The target was a probable Brix domain-containing ribosomal biogenesis protein from Desulfurococcus, or possibly one domain of it. The site comprised a helix with both acidic and hydrophobic side chains, its flanking loops and nearby strand residues.

Target sequence: MILVTTSHRPSQRTRSFTKDLSSVFPNSVRVTRGKKTIDDLVTEAYRSRVSFILVVGEKRGNPSLLNIYRVDSAVLPPRAVEMAVILLKGVRLSREIPDSQRVYNPRTIGVDYDGCSTDECFELADVLLTITSKASAAQPDVKILLEDRECIHMEFHSSTGHRVGPVIRVSRVVLYK

Starting binder, a 76-residue minibinder: QFLGLSEEELKEIFEELHEELKDEFPILSYSEFKEVFLEVYEILKDNFDDSDEFNYDGFKSHYENRLFRKDKKQKR

All structures and statements about binding here come from calculation, not experiment. At the start, the binder's third helix lay along target F122, D126 and L129, while the end of its second helix and the following loop met target F52, R70 and K134. Each trial mutated the best binder so far, called the reference.

## Trial 1

With I43L + N55H + E64Q, predicted affinity fell, and no reliable pose emerged. Binder loop residue N55 had hydrogen-bonded to the backbone of target K134 and S136, whereas I43 and E64 only grazed the target. Histidine may have fitted that backbone poorly, but the mutations were not tested separately.

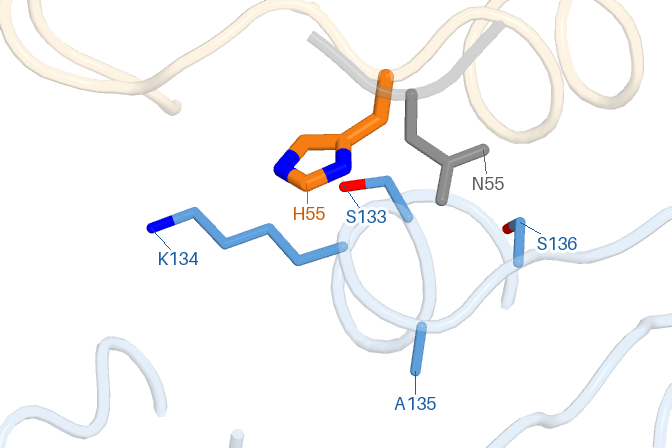
N55H beside target K134 and S136, with the old side chain in gray, the new one in orange and target residues in blue. Only one of the repeated predictions is pictured each time, with dashes for its possible hydrogen bonds; the text follows the consensus of the predictions, so the two can differ.

## Trial 2

D57V + H62P + N65H lowered predicted affinity and left the pose uncertain. All lay in the third helix, where D57 had contacted target S136 to A138, H62 target L129 and T130, and N65 target Y113, F122, D126 and L129. Proline could have disrupted the helix, although its effect was not isolated.

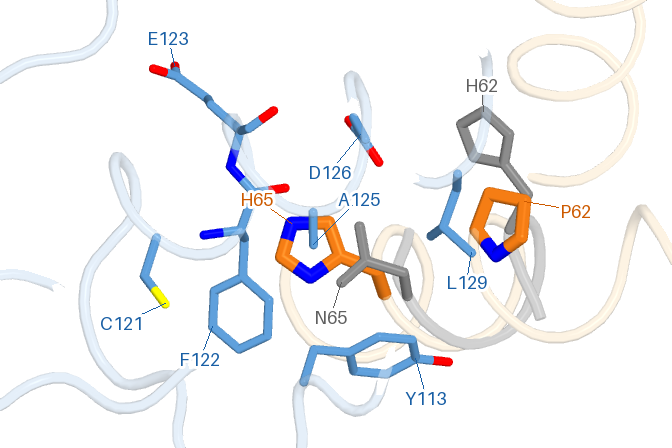
N65H and H62P near target F122, D126 and L129, with the variant laid onto the earlier design's pose.

## Trial 3

Predicted affinity rose with H62L, which became the reference. The histidine had rested against target L129 and T130; leucine lay against D126 and L129. A helix-favoring, nonpolar side chain beside L129 plausibly outweighed the loss of binder N65's hydrogen bond to target D126.

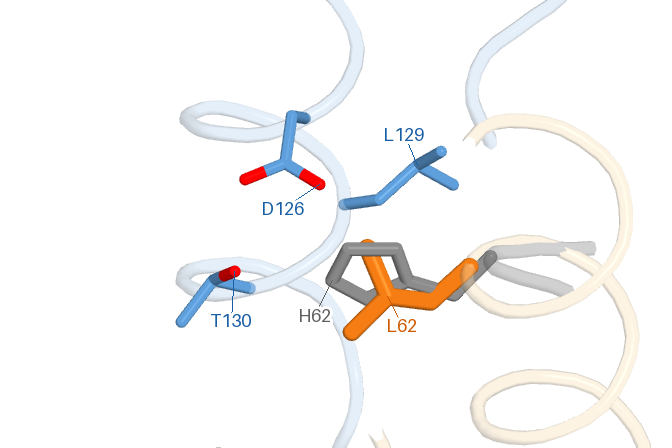
H62L with target D126, L129 and T130.

## Trial 4

K72E brought a fall in predicted affinity, with no dependable pose. In the reference, this lysine near the end of the third helix hydrogen-bonded to the backbone of target S117. Glutamate could not donate that bond and may have been repelled by nearby target acids such as D119.

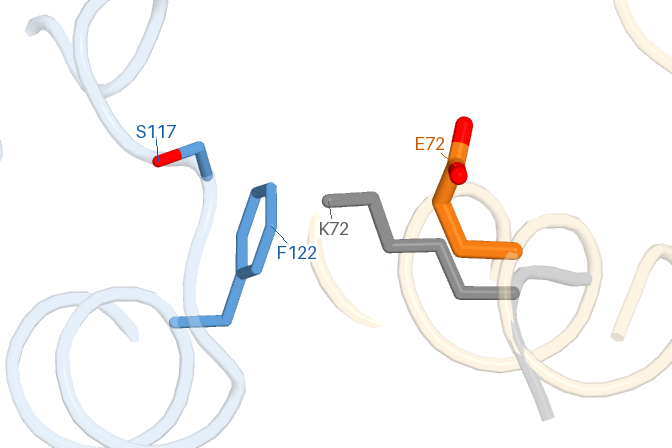
K72E near target S117 and F122.

## Trial 5

R69H raised predicted affinity and was carried forward. Arginine, in the third helix, had touched target F122 and formed a salt bridge with D126. Histidine stayed against F122 and instead hydrogen-bonded to D119, suggesting that a compact polar ring suited this spot. Binder I43 also settled against target T130, while binder K72 lost its bond to target S117.

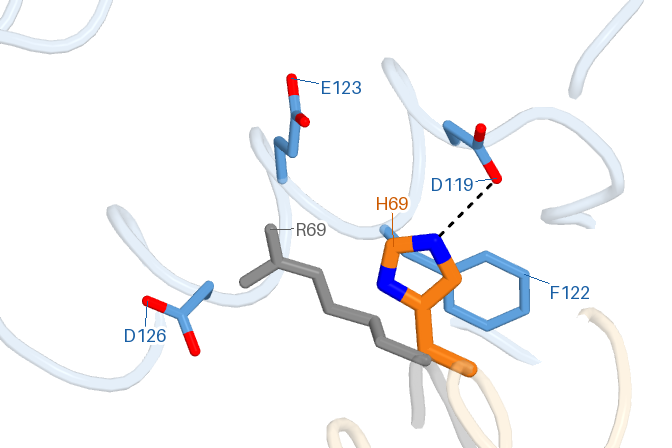
R69H with target D119, F122 and D126.

## Trial 6

After D46N, predicted affinity rose, and the variant became the reference. Both residues, in the second helix, hydrogen-bonded to target R70 through their backbone. The mutation removed a negative charge, but the unchanged contact did not explain the gain.

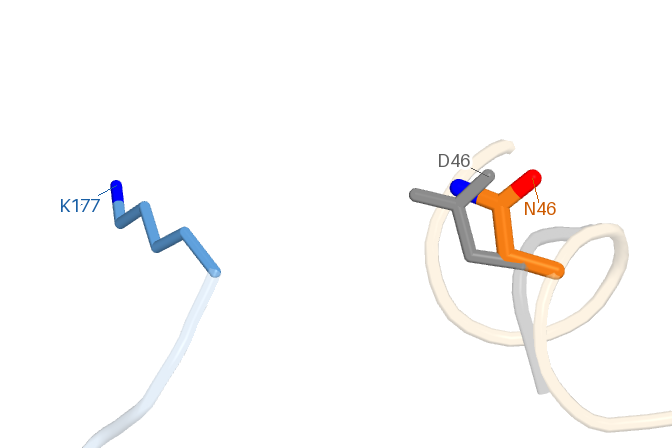
D46N near target K177.

## Trial 7

For D52H + H69Y + K73R, predicted affinity fell sharply. Binder position 52 traded its salt bridge with target K134 for a hydrogen bond to S51. Tyrosine kept the contacts of H69, and R73 formed a salt bridge with target D119, which lysine had scarcely reached. Binder S61 and F68 lost contacts with target Y113, and binder N55 no longer packed against target S136. These losses may have outweighed the new bonds, but no single mutation could be blamed.

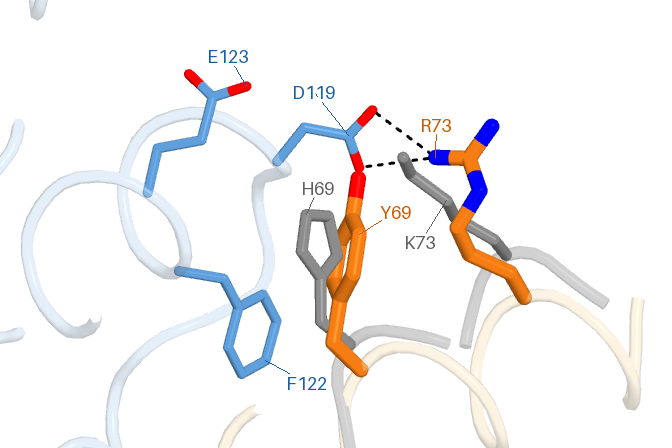
H69Y and K73R near target D119, F122 and E123.

## Trial 8

G58S caused a large fall in predicted affinity and yielded no reliable pose. The glycine, early in the third helix, had only brushed target S133 and S136. The chains probably approached too closely there to admit even a serine side chain.

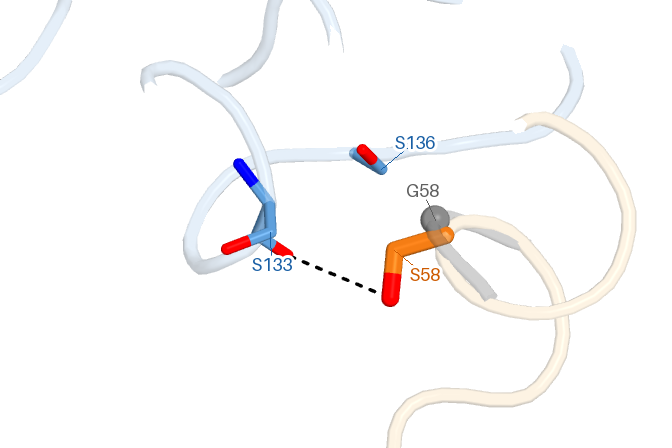
G58S beside target S133 and S136.

## Trial 9

Predicted affinity rose with N65L, and it was retained. In mid-helix, asparagine had touched target Y113 and L129 and hydrogen-bonded to the backbone of F122. Leucine gave up that bond, kept its own backbone bond to Y113 and nestled among Y113, F122, A125, D126 and L129. This largely hydrophobic pocket apparently preferred a nonpolar occupant, despite some contacts lost by binder N55, S61 and L62.

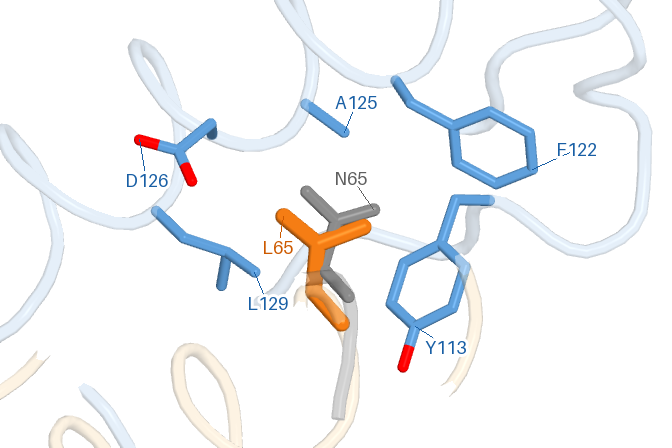
N65L among target Y113, F122, A125, D126 and L129.

## Trial 10

L38N + F48Y + F68K increased predicted affinity and gave a new reference. In the binder loop, Y48 kept phenylalanine's packing on target F52 and K134 and added hydrogen bonds to the backbone of T130 and I131, as its hydroxyl would allow. In the third helix, K68 still lay against target Y113 and F122 and added a salt bridge with D114. Position 38 had no lasting contact before or after. Adding polar bonds while preserving packing may have helped, but individual contributions were unresolved.

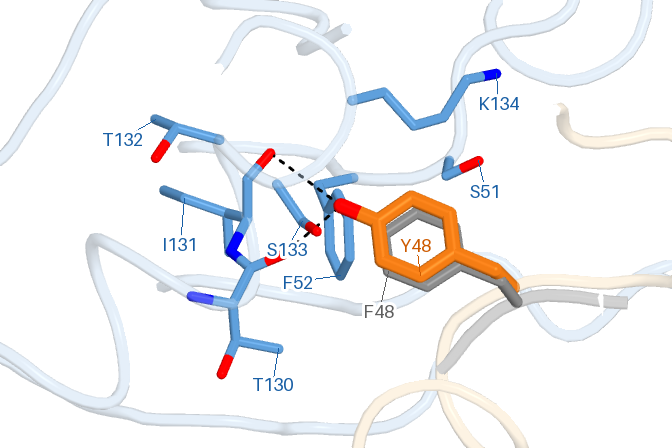
F48Y with target F52, T130, I131 and K134.

## Trial 11

K34R left predicted affinity about the same and was not kept. Neither residue at this second-helix position engaged the target steadily, and the charge was conserved. New contacts between binder N55 and target S133 brought no evident benefit.

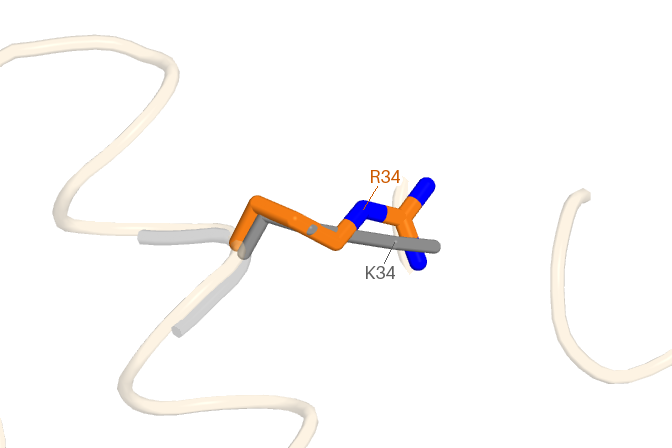
K34R, with no target residue close enough to be drawn.

## Trial 12

Predicted affinity hardly changed with E64D, so the reference stood. Glutamate, in the third helix, had just reached target Y113; aspartate hydrogen-bonded to it, as did the backbone of binder S61. Such bonds at the interface edge may do little more than replace bonds to water.

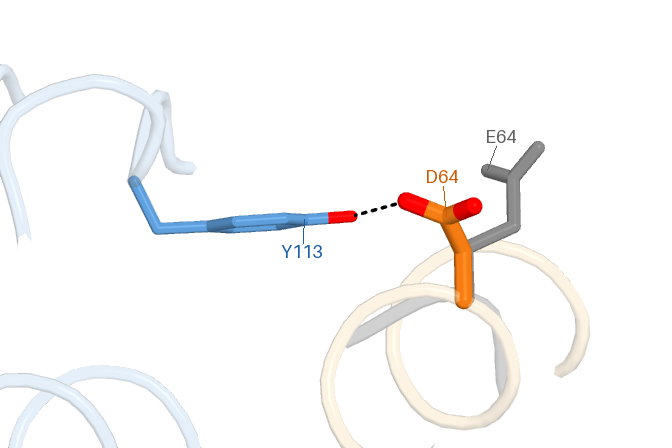
E64D beside target Y113.

## Trial 13

With D52H + S61Y + K72H, predicted affinity fell. Binder position 52 again lost its salt bridge with target K134. Serine at 61 had touched target L129, but the bulkier tyrosine lay against S136 and A137. H72 stayed on target F122 and bonded to the S117 backbone. Binder L62 also lost contact with target L129, and binder K68 its salt bridge with target D114. D52H had now appeared in two poorer variants, though never alone.

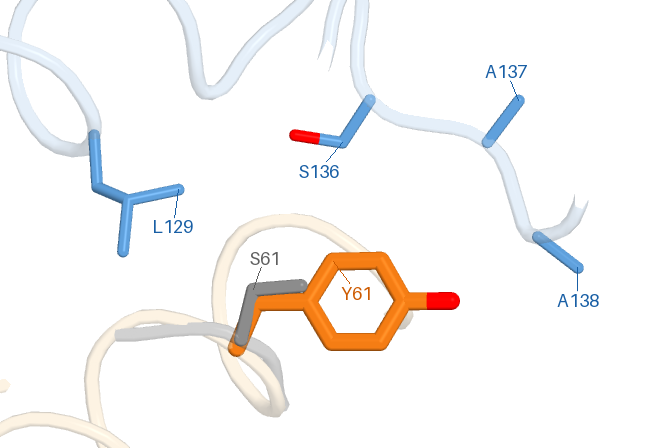
S61Y near target L129, S136 and A137.

## Trial 14

L21F made little difference to predicted affinity and was not adopted. This first-helix position had no steady target contact with either side chain. Changes elsewhere, including a hydrogen bond gained from binder E64 to target Y113 and one lost from binder N46 to target R70, had no clear net effect.

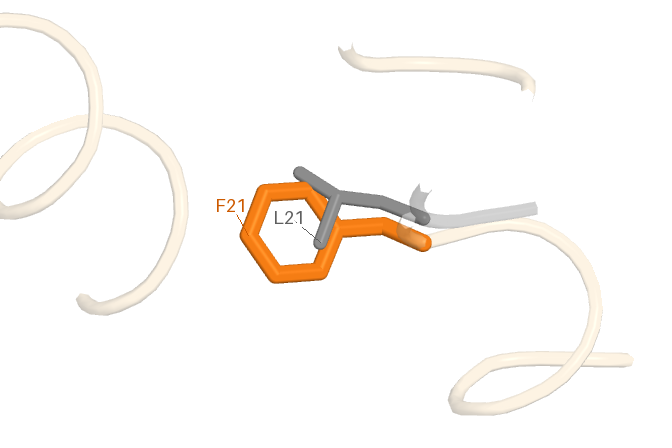
L21F, with no target residue near enough to be shown.

## Trial 15

Under K72T, predicted affinity held level, and the reference was unchanged. Threonine rested on target F122 as lysine had, although binder K68 lost its salt bridge with target D114. Together with K72E, this suggested that position 72 did not need a positive charge but tolerated a negative one poorly.

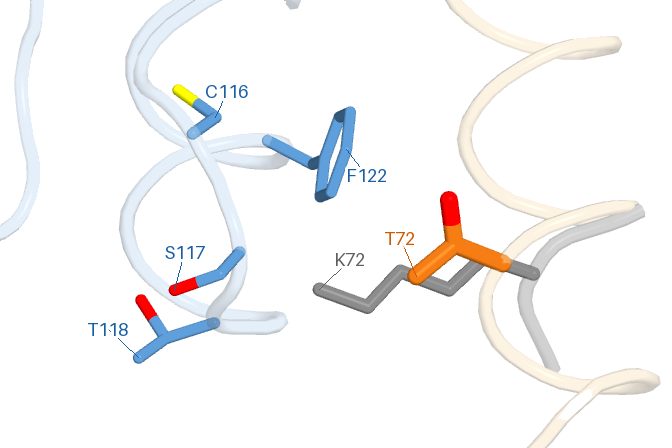
K72T near target S117 and F122.

## Trial 16

Y48R reduced predicted affinity and was discarded. Tyrosine had packed on target F52, S133 and K134 and bonded to the backbone of T130 and I131, whereas arginine merely skimmed S51 and S73. Binder N47 also lost contact with target T130. A flexible, charged side chain apparently could not replace the aromatic ring.

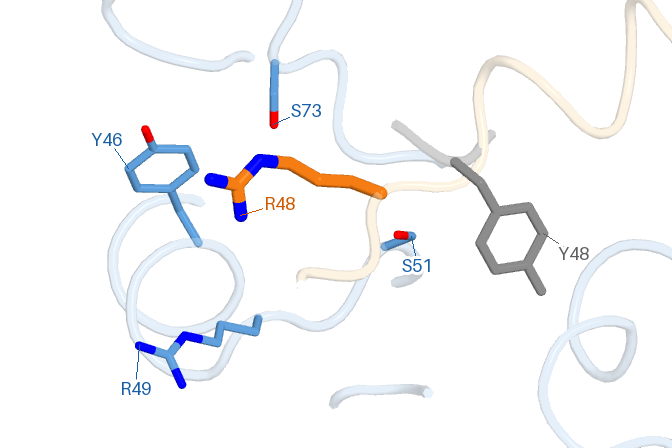
Y48R near target S51 and S73, with the old binder laid onto the new pose.

## The final design

The best design was the reference from trial 10, carrying L38N + D46N + F48Y + H62L + N65L + F68K + R69H. Its predicted affinity was far above that of the start, and its interface was modelled with confidence.

Final sequence: QFLGLSEEELKEIFEELHEELKDEFPILSYSEFKEVFNEVYEILKNNYDDSDEFNYDGFKSLYELRLKHKDKKQKR

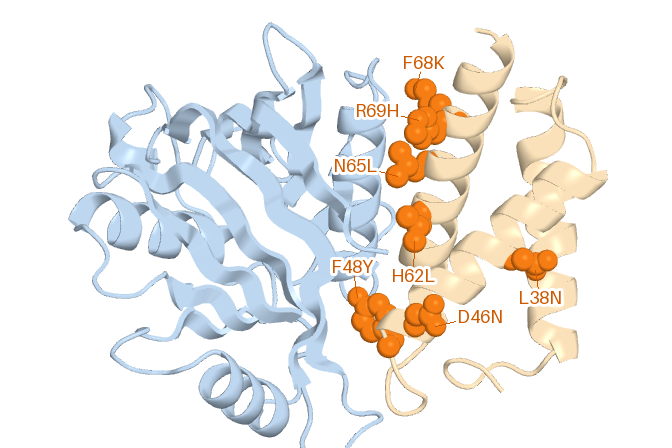
The final complex, with the target in pale blue, the binder in pale orange and side chains that differ from the start as orange spheres.

## What the target favored

The predictions favored leucine at binder positions 62 and 65, covering the target surface around Y113, F122, A125 and L129. They also favored an aromatic residue at binder 48 against target F52 and K134, with tyrosine able to bond to the nearby backbone. Histidine was preferred to arginine at binder 69, beside target D119 and F122, and asparagine to aspartate at binder 46.

Polar contacts bordered this packing: binder D52 and N55 met target K134 and S136, and binder R66, K68 and R76 paired with target D126, D114 and D119, respectively. Their individual value was not established.

The predictions argued for keeping glycine at binder 58 and avoiding glutamate at 72 and arginine at 48. Proline at 62, histidine at 52 and tyrosine at 61 were suspect only as parts of combinations. An extra hydrogen bond or salt bridge did not by itself ensure higher predicted affinity.